The target is a glycosidase from the Terrabacteria group, or possibly one domain of it. The binder's site consists mostly of loops, where exposed hydrophobic side chains lie among charged ones.

Target sequence: MKEPAIERLGVVMEPLEGVKREAGGVLNPGGARGPDGELYLFPRLVEAPNYSRIGIARVVFDGDRPVGVERLGCALEPATTFERNGRTAGCEDPRVSFIAELGLYVMVYAAYGPRGPRLALAVSEDCLNWRRLGPVLFAYEERWEADFNLFDNKDAFFFPQPVPDPDGEPALALVHRPDFDVGGSEPFVTLPRGITEQRPGMWISYVSLRSARRAPSALVHARKHRPLAFSKHPWEKVKIGGGTPPVLTPHGWLVIYHGVTGRMVRNLDHQPRVRYCAGVMVLDVRDPLRVLYRSEKPILEPEGEEESKGVVDNVVFPTALDPRSGGIMDVYYGMADTRIGAARLRVAEE

Starting sequence of the 83-residue minibinder: MLREKLKKLSSVEAAKEILKLFSKAFYDNLKPPEEVTDEDMDLLFQFVKELREIYEKYIDDEDFVDKIVDLFEKYRKLLEERR

A model of the two together, with the target as the first chain:
């Protein structure tokens, strides 16, 4: 695959002045085309000191160019004990996939509660009305001698259609990014057996297609955990994580992911010395654990004031792709944890 | 014996081992995966919370291993009572 081209389209959503629930930023939106063909974003909305909701916004286009949003309220307000934490609460950083086999939009978000960030699911038939399914529950598998339910986890999304699992069976697949924290607050929790990489990286786990067809609640039961990718290049040397849900292309499953460099400072809410960039992976349709293409350099780096200065400086954080036509797709991404931008990605069909 | 096995390890390694042993016991006695709810996981998360409290307070104590074995046996009994 040739290196994809990307062009910035500008800011599409900023915090409204005087609106308390947006005063800490609007960022990191999930996205999906609804049954009406409209493009919906599901931004994280931050109220001080650090209370996050997931909103709903319809993208406004001028011709084929996204130019702004119409706010439609909230998809999720933190309500359950697994996503409330005293003075803070978090339904954070959602990704949304339409799973045609189920006829459902599936949101995966970071639920920030007393146990730290855990993955949780919600579903919708129309992008407007959302119901919770609860936290993801990872099967305990003796091969790993580690319990994935005990780790912080973020940056997750489903594939939009069944893919082969490690046994060759059709399944619904969840990309996620566990943080094993092997020197942090849980020193008695170990890396999965045979895994020596301590930096957070991307994994795939699988949900039974048959079970999910009977009841959407089965989507929370993830199994057959396999590593996908770890940090490799200097621009992503601190950690990587999933960005945008997969889009099928002639080259395979296209995923935009993020990579972090700089210096993480333990126990700070807003990291002063980090740099978040984005790259592309293409995964094999016959086995999504096979990476067919991976960016050697970022396709998107913090640039200009809107991406370099904000609540967290130097962040571009892609979270949604909107396929267009002719190998074109629009990327929606968080800018410095403060606002939302769009960029146009062009993938050669050859 | 569990206590004797763990006393051969460093306190950190003993804590790692006892969590592995409890996790296996917990999941061996859990419902089929498709039936598990978040509430069914409460006993495991409570064990981990108490293990962390013992770890933070007593990691350097001579009786650290005895304390985590006592915790394990308390929670293993609770698992048996749920059967």
């Amino acid at each position: 695959m040739k290196e994809p081209a990307i062009e910035r389209l500008g800011v599409v959503m900023e915090p409204l002045e005087g609106v308390k629930r947006e005063a800490g930023g609007v960022l990191n939106p999930g996205g999906a085309r609804g049954p009406d063909g409209e493009l919906y974003l599901f931004p994280r909305l931050v109220e001080a000191p650090n209370y996050s909701r997931i909103g709903i916004a319809r993208v406004v286009f001028d011709g084929d160019r996204p130019v702004g949003v119409e706010r439609l309220g909230c998809a999720l307000e933190p309500a359950t004990t697994f996503e409330r934490n005293g003075r803070t609460a978090g339904c954070e950083d959602p990704r949304v996939s339409f799973i045609a086999e189920l006829g459902l939009y599936v949101m995966v978000y970071a639920a920030y509660g007393p146990r730290g960030p855990r993955l949780a699911l919600a579903v919708s038939e129309d992008c407007l009305n959302w119901r919770r399914l609860g936290p993801v529950l990872f099967a305990y598998e003796e091969r790993w001698e580690a319990d994935f339910n005990l780790f912080d986890n973020k940056d997750a999304f489903f594939f939009p259609q069944p893919v082969p699992d490690p046994d060759g069976e059709p399944a619904l697949a969840l990309v996620h990014r566990p943080d094993f924290d092997v020197g942090g607050s849980e020193p008695f929790v170990t890396l999965p057996r045979g895994i020596t990489e301590q930096r957070p990286g991307m994994w795939i786990s699988y949900v039974s297609l048959r079970s999910a067809r009977r009841a959407p609640s089965a989507l929370v039961h993830a199994r057959k955990h396999r590593p996908l990718a770890f940090s490799k290049h200097p621009w992503e040397k601190v950690k990587i994580g999933g960005g945008t849900p997969p889009v099928l292309t002639p080259h395979g499953w296209l995923v935009i992911y993020h990579g972090v460099t700089g210096r993480m400072v333990r126990n700070l809410d807003h990291q002063p010395r980090v740099r978040y960039c984005a790259g592309v992976m293409v995964l094999d349709v016959r086995d999504p654990l096979r990476v067919l293409y991976r960016s050697e350099k970022p396709i998107l780096e913090p640039e200009g004031e809107e991406e370099s200065k904000g609540v967290v400086d130097n962040v571009v954080f892609p979270t949604a792709l909107d396929p267009r036509s002719g190998g074109i797709m629009d990327v929606y991404y968080g800018m410095a944890d403060t606002r939302i931008g769009a960029a146009r990605l062009r993938v050669a069909e050859e | 014996m569990l206590r004797e096995k763990l006393k051969k390890l460093s306190s950190v390694e003993a804590a790692k081992e006892i969590l592995k042993l409890f996790s296996k016991a917990f999941y061996d006695n859990l419902k089929p995966p498709e039936e598990v709810t978040d509430e069914d996981m409460d006993l495991l998360f409570q064990f981990v919370k108490e293990l962390r409290e013992i770890y933070e307070k007593y990691i350097d104590d001579e009786d650290f291993v005895d304390k985590i074995v006592d915790l394990f046996e308390k929670y293993r009994k609770l698992l048996e009572e749920r059967r």

Nothing here was measured; all structures and binding effects are computed predictions.

At the start, binder helices 2 and 3 cover target Leu150 and Phe188, and the loop joining them forms backbone hydrogen bonds with target His221. Each trial alters the parent sequence, meaning the best binder so far.

Trial 1 changes proline 33 to glutamate in the binder loop, where proline has a backbone hydrogen bond to target His221. Predicted binding improves, and the replacement is kept. Glu33 lies against target Ser211, bonds through the backbone to Ser217 and forms a salt bridge with Arg214. This charge pairing probably helps, although target Asp147 also changes hydrogen-bond partner, from binder Tyr27 to Ser23.

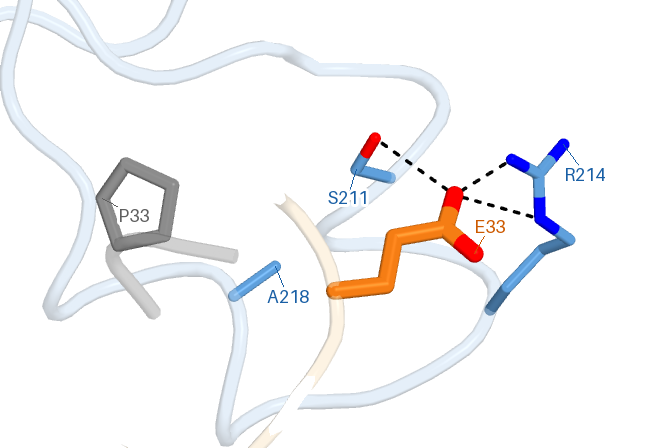
Proline 33 to glutamate, with the old binder overlaid on the new pose, the old side chain gray, the new one orange, and target Ser211, Arg214 and Ala218 blue. Throughout, dashed lines are the polar contacts of just the one model drawn; some don't hold up in repeat predictions, and the text doesn't count them.

Trial 2 considers leucine 19 to isoleucine in helix 2, where leucine contacts target Leu150, Phe188 and Val189. Predicted affinity is lowered relative to the parent sequence. Ile19 keeps the first two partners but loses Val189. Branching close to the backbone may fit this patch less well.

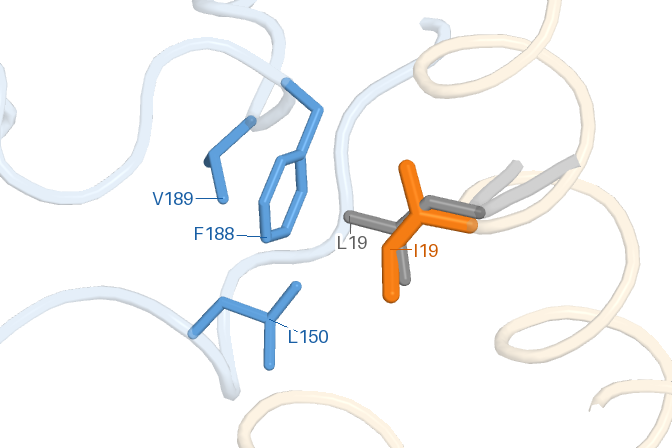
Leucine 19 to isoleucine, beside target Leu150, Phe188 and Val189.

Trial 3 combines glutamate 34 to asparagine with leucine 44 to glutamine. Binder Glu34, in the loop, has a backbone hydrogen bond to target His221, while Leu44 in helix 3 rests on target Leu150. The pair leaves a weaker predicted binder. Asn34 only grazes His221, and Gln44 trades the Leu150 contact for a hydrogen bond to target Asp147. That bond may be poor compensation for hydrophobic packing, but either replacement could be responsible.

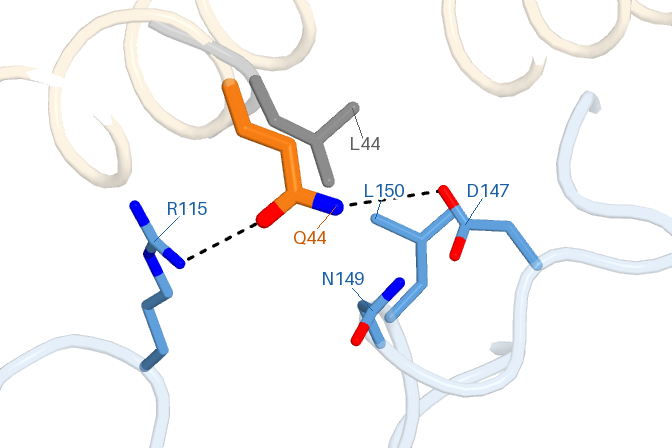
Leucine 44 to glutamine, with target Arg115, Asp147, Asn149 and Leu150.

Trial 4 changes leucine 19 to phenylalanine and arginine 52 to histidine. Leu19 touches target Leu150, Phe188 and Val189; binder Arg52, in helix 3, touches Phe188 and pairs with target Glu186. Computed binding is sharply down. Phe19 reaches target Asp147 instead of Val189, and His52 keeps its packing without the salt bridge. Binder Ala15 and Tyr55 also lose Phe188, so both crowding and the missing charge pair are plausible causes.

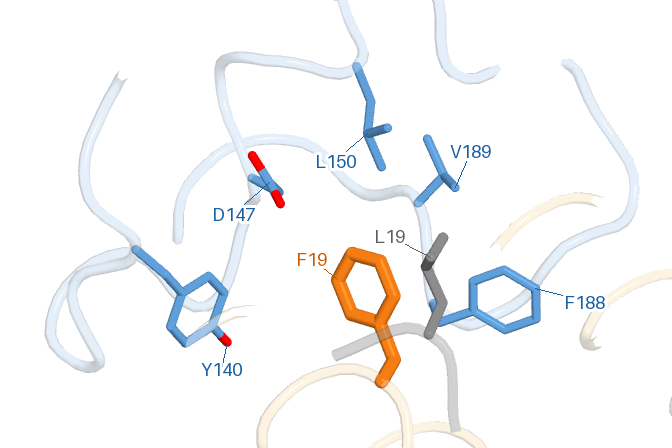
Leucine 19 to phenylalanine, with target Tyr140, Asp147, Leu150, Phe188 and Val189.

Trial 5 pairs valine 12 to leucine with glutamate 33 to aspartate. Val12, in helix 2, scarcely reaches target Pro187, while binder Glu33 engages target Ser211, Arg214 and Ser217. Predicted binding improves, and both replacements enter the parent sequence. Leu12 packs against target Pro187 and Phe188, whereas binder Asp33 makes only glancing contacts in this model. Leucine's longer reach is a likely explanation, though neither change is tested alone.

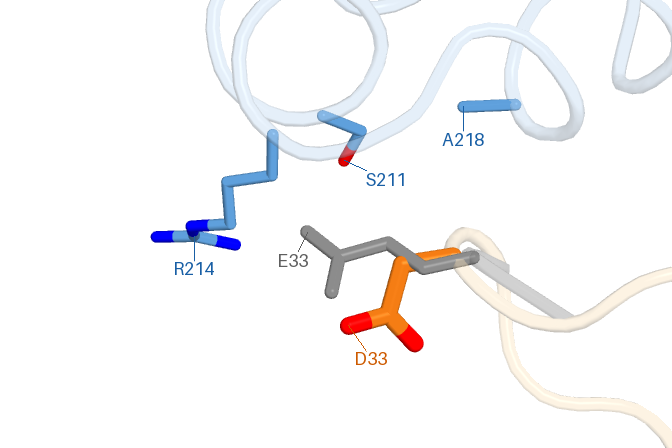
Glutamate 33 to aspartate, near target Ser211, Arg214 and Ala218.

Trial 6 considers leucine 19 to alanine and, in helix 3, leucine 51 to isoleucine. Both leucines contact target Phe188, and Leu19 also meets target Leu150 and Val189. Predicted affinity is about the same, and the parent sequence stays. Ala19 gives up nearly all contact, while binder Ile51 retains Phe188 and binder Val48 gains it. Losing contacts at position 19 thus seems tolerable in this combination, so a mismatched shape may matter more.

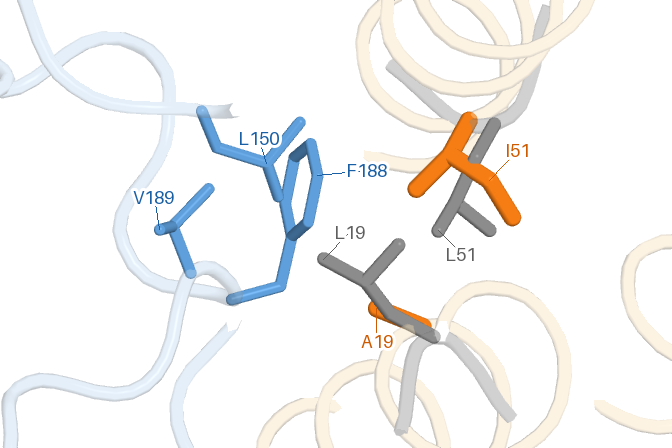
Leucine 19 to alanine and leucine 51 to isoleucine, with target Leu150, Phe188 and Val189.

Trial 7 changes serine 23 to valine and proline 32 to aspartate. Ser23, in helix 2, touches target Tyr140 and hydrogen-bonds to Asp147; binder Pro32, in the loop, skims target Ala218 and His221. The result is a weaker predicted binder. Val23 retains only Tyr140, binder Asp32 has no stable partner, and the pose shifts. Losing the serine hydroxyl may contribute, although binder Tyr27 takes over the bond to Asp147.

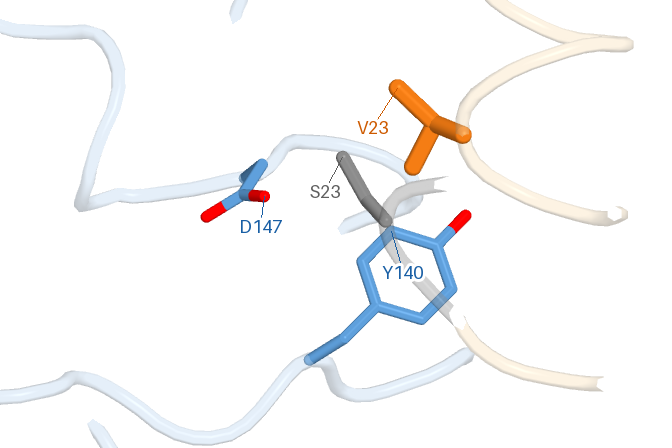
Serine 23 to valine, beside target Tyr140 and Asp147.

Trial 8 makes two replacements in helix 3, aspartate 38 to glycine and phenylalanine 45 to tyrosine. The aspartate contacts target Thr80 and Phe82, and the phenylalanine contacts target Arg115 and Leu150. Computed binding is up, and both are carried forward. Gly38 makes little contact, while Tyr45 preserves the ring packing and adds hydrogen bonds to target Arg118 and the backbone of Asn149. The hydroxyl plausibly satisfies polar groups bordering the hydrophobic patch, but its effect cannot be separated from glycine's.

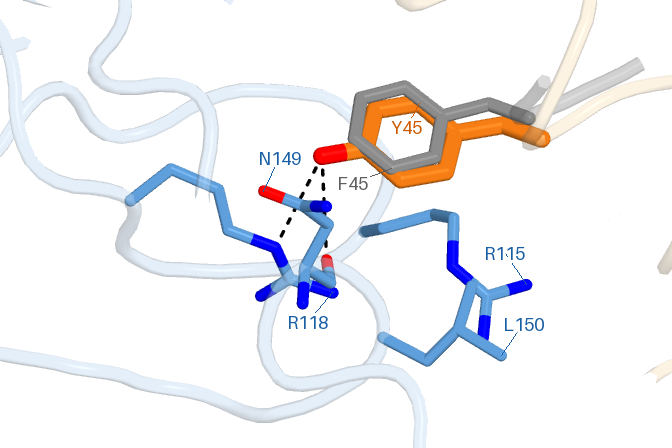
Phenylalanine 45 to tyrosine, with target Arg115, Arg118, Asn149 and Leu150.

Trial 9 changes lysine 7 to arginine at a helix 1 position with no persistent target contact. Predicted binding is essentially unchanged, and lysine stays. Arginine also finds no partner, as expected for a conservative change away from the interface.

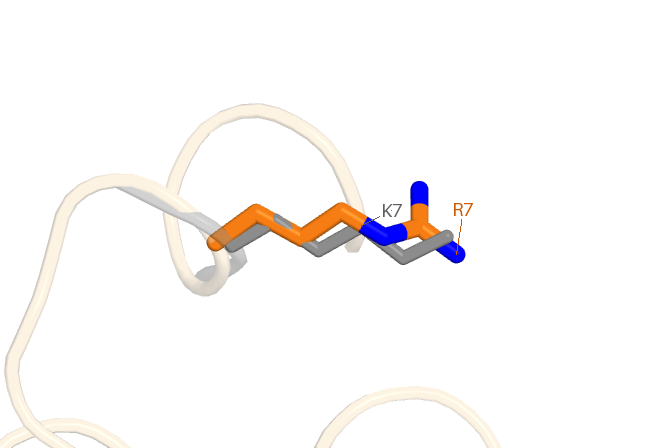
Lysine 7 to arginine, with no target residue near enough to draw.

Trial 10 considers valine 36 to proline in the loop, where valine sits against target Leu137 and Val220. Predicted affinity is greatly lowered. Proline keeps both contacts, but binder Glu34 loses its backbone bond to target His221, and binder Tyr27 leaves Leu137. Proline's constrained backbone may distort the surrounding loop.

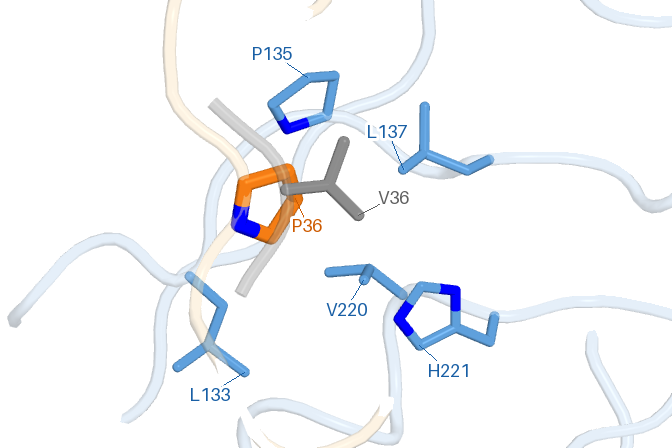
Valine 36 to proline, with target Leu133, Pro135, Leu137, Val220 and His221.

Trial 11 changes aspartate 33 to tryptophan. In the current parent sequence, Asp33 has a salt bridge with target Arg214 and a backbone bond to Ser217. The replacement leaves a weaker predicted binder. Tryptophan instead lies on target Leu137, Phe138, Ala139 and His221, and binder Ser23 loses target Asp147. The added packing apparently fails to repay the polar interactions given up.

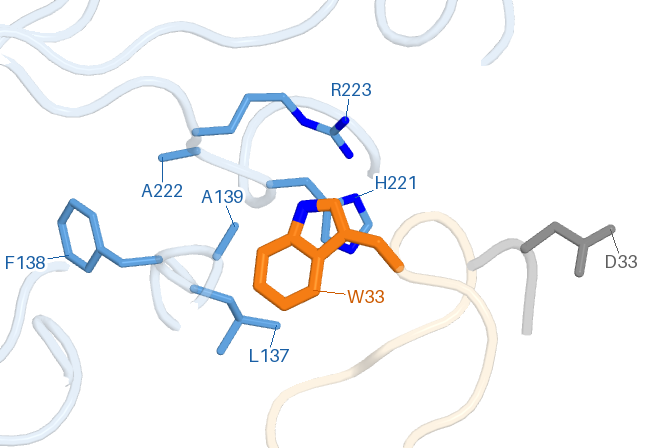
Aspartate 33 to tryptophan, with the old binder overlaid on the new pose, near target Leu137, Phe138, Ala139 and His221.

Trial 12 combines lysine 20 to tyrosine with valine 36 to serine. Lys20, in helix 2, contacts target Tyr140 and Thr190 and pairs with Glu145; binder Val36 contacts target Leu137 and Val220. Computed binding is far down. Tyr20 keeps only Tyr140, and binder Ser36 loses Val220 while gaining a backbone bond with target Leu133. The lost salt bridge, the reduced hydrophobic contact or both could account for the drop.

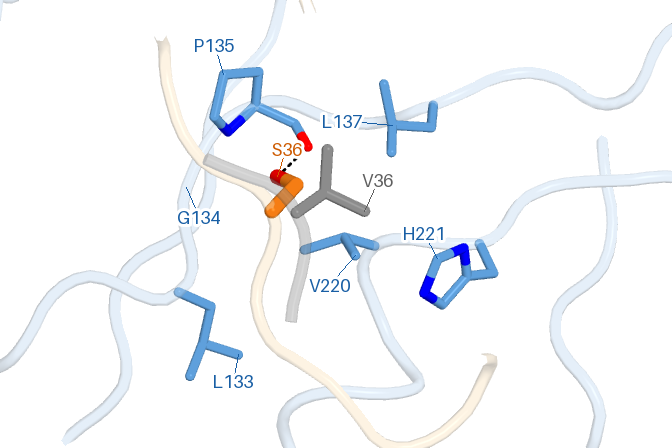
Valine 36 to serine, with target Leu133, Pro135, Leu137, Val220 and His221.

Trial 13 changes alanine 15 to arginine in helix 2, where alanine rests on target Phe188. Predicted binding weakens. Arginine hydrogen-bonds to the backbone of target Pro187 and Phe188, but binder Leu12 loses both residues and binder Lys16 loses Phe188. The long side chain seems to displace its neighbours.

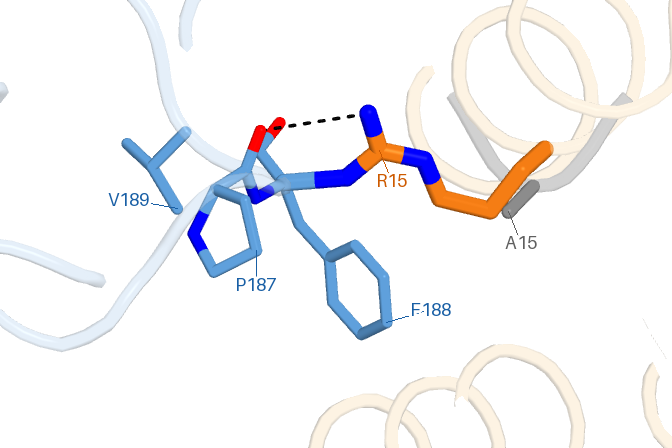
Alanine 15 to arginine, beside target Pro187, Phe188 and Val189.

Trial 14 considers valine 48 to alanine in helix 3, where valine packs against target Leu150. Predicted affinity is much lower than for the parent sequence. Alanine only brushes target Leu150, Glu186 and Phe188, and other contacts hold. The missing methyl groups probably leave a gap in the interface.

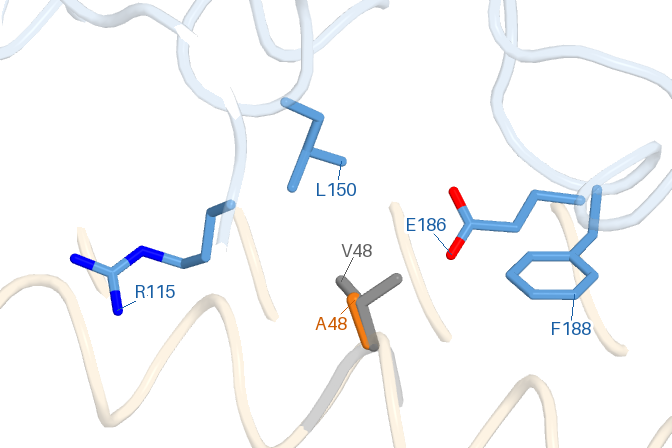
Valine 48 to alanine, with target Arg115, Leu150, Glu186 and Phe188.

Trial 15 changes glutamate 34 to valine and leucine 44 to valine. The glutamate bonds through the backbone to target His221, and the leucine touches target Leu150. Together the replacements leave a far weaker predicted binder. Each valine hardly reaches the former partner, and binder Tyr45 loses its bond to target Asn149. Position 44 may need leucine's length, but as in trial 3, position 34 changes too.

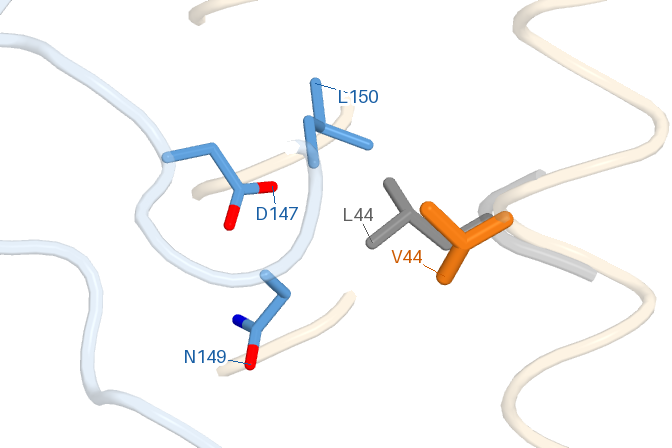
Leucine 44 to valine, near target Asp147, Asn149 and Leu150.

Trial 16 pairs glutamate 35 to asparagine with valine 48 to tryptophan. Glu35, in the loop, lightly touches target Ser217, and binder Val48 contacts target Leu150. Computed binding is steeply down. The asparagine meets target Leu133 and the tryptophan meets target Leu150 and Glu186, but binder Leu19 loses target Phe188 and Val189. The bulky ring may wedge the surfaces apart, though a contribution from asparagine cannot be excluded.

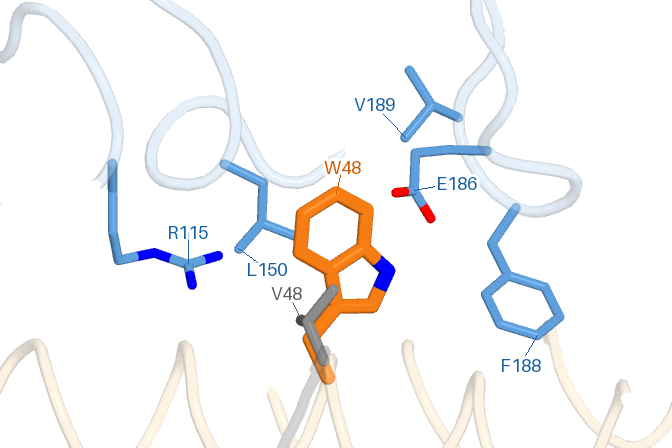
Valine 48 to tryptophan, with target Arg115, Leu150, Glu186, Phe188 and Val189.

The best design comes from trial 8 and is predicted to bind far better than the start, with a confidently modelled interface. It carries valine 12 to leucine, proline 33 to aspartate, aspartate 38 to glycine and phenylalanine 45 to tyrosine.

Final sequence: MLREKLKKLSSLEAAKEILKLFSKAFYDNLKPDEEVTGEDMDLLYQFVKELREIYEKYIDDEDFVDKIVDLFEKYRKLLEERR

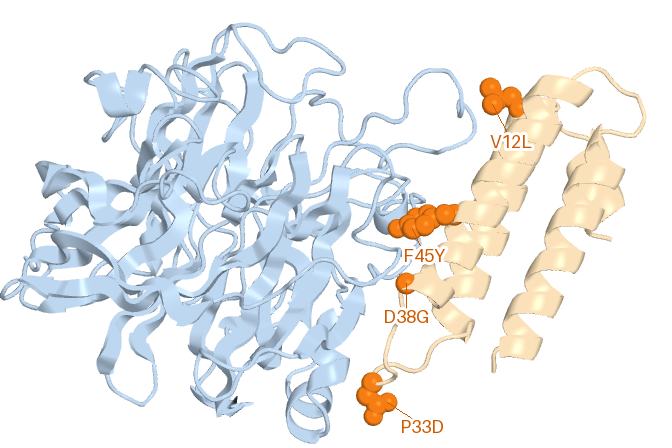
The final complex, with the target pale blue, the binder pale orange and the side chains that differ from the start as orange spheres.

The predictions favor closely fitted hydrophobic side chains over target Leu150, Pro187 and Phe188: on the binder, leucine at 12 and 44, a small residue at 15, and valine at 48. Leucine suits position 19, although alanine is tolerated alongside Ile51. Around this patch, they favor binder Tyr45 facing target Arg118 and Asn149, binder Ser23 facing target Asp147, and binder Lys20 facing target Glu145. The preferences at 12, 20, 23, 44 and 45 rest on paired replacements and are less certain.

In the binder loop, the predictions favor an acidic residue at 33 near target Arg214, valine at 36 against target Leu137 and Val220, and a backbone able to bond with target His221. They disfavor isoleucine at 19, proline at 36, bulky residues at 15 or 33, and shrinking or, probably, greatly enlarging the side chain at 48.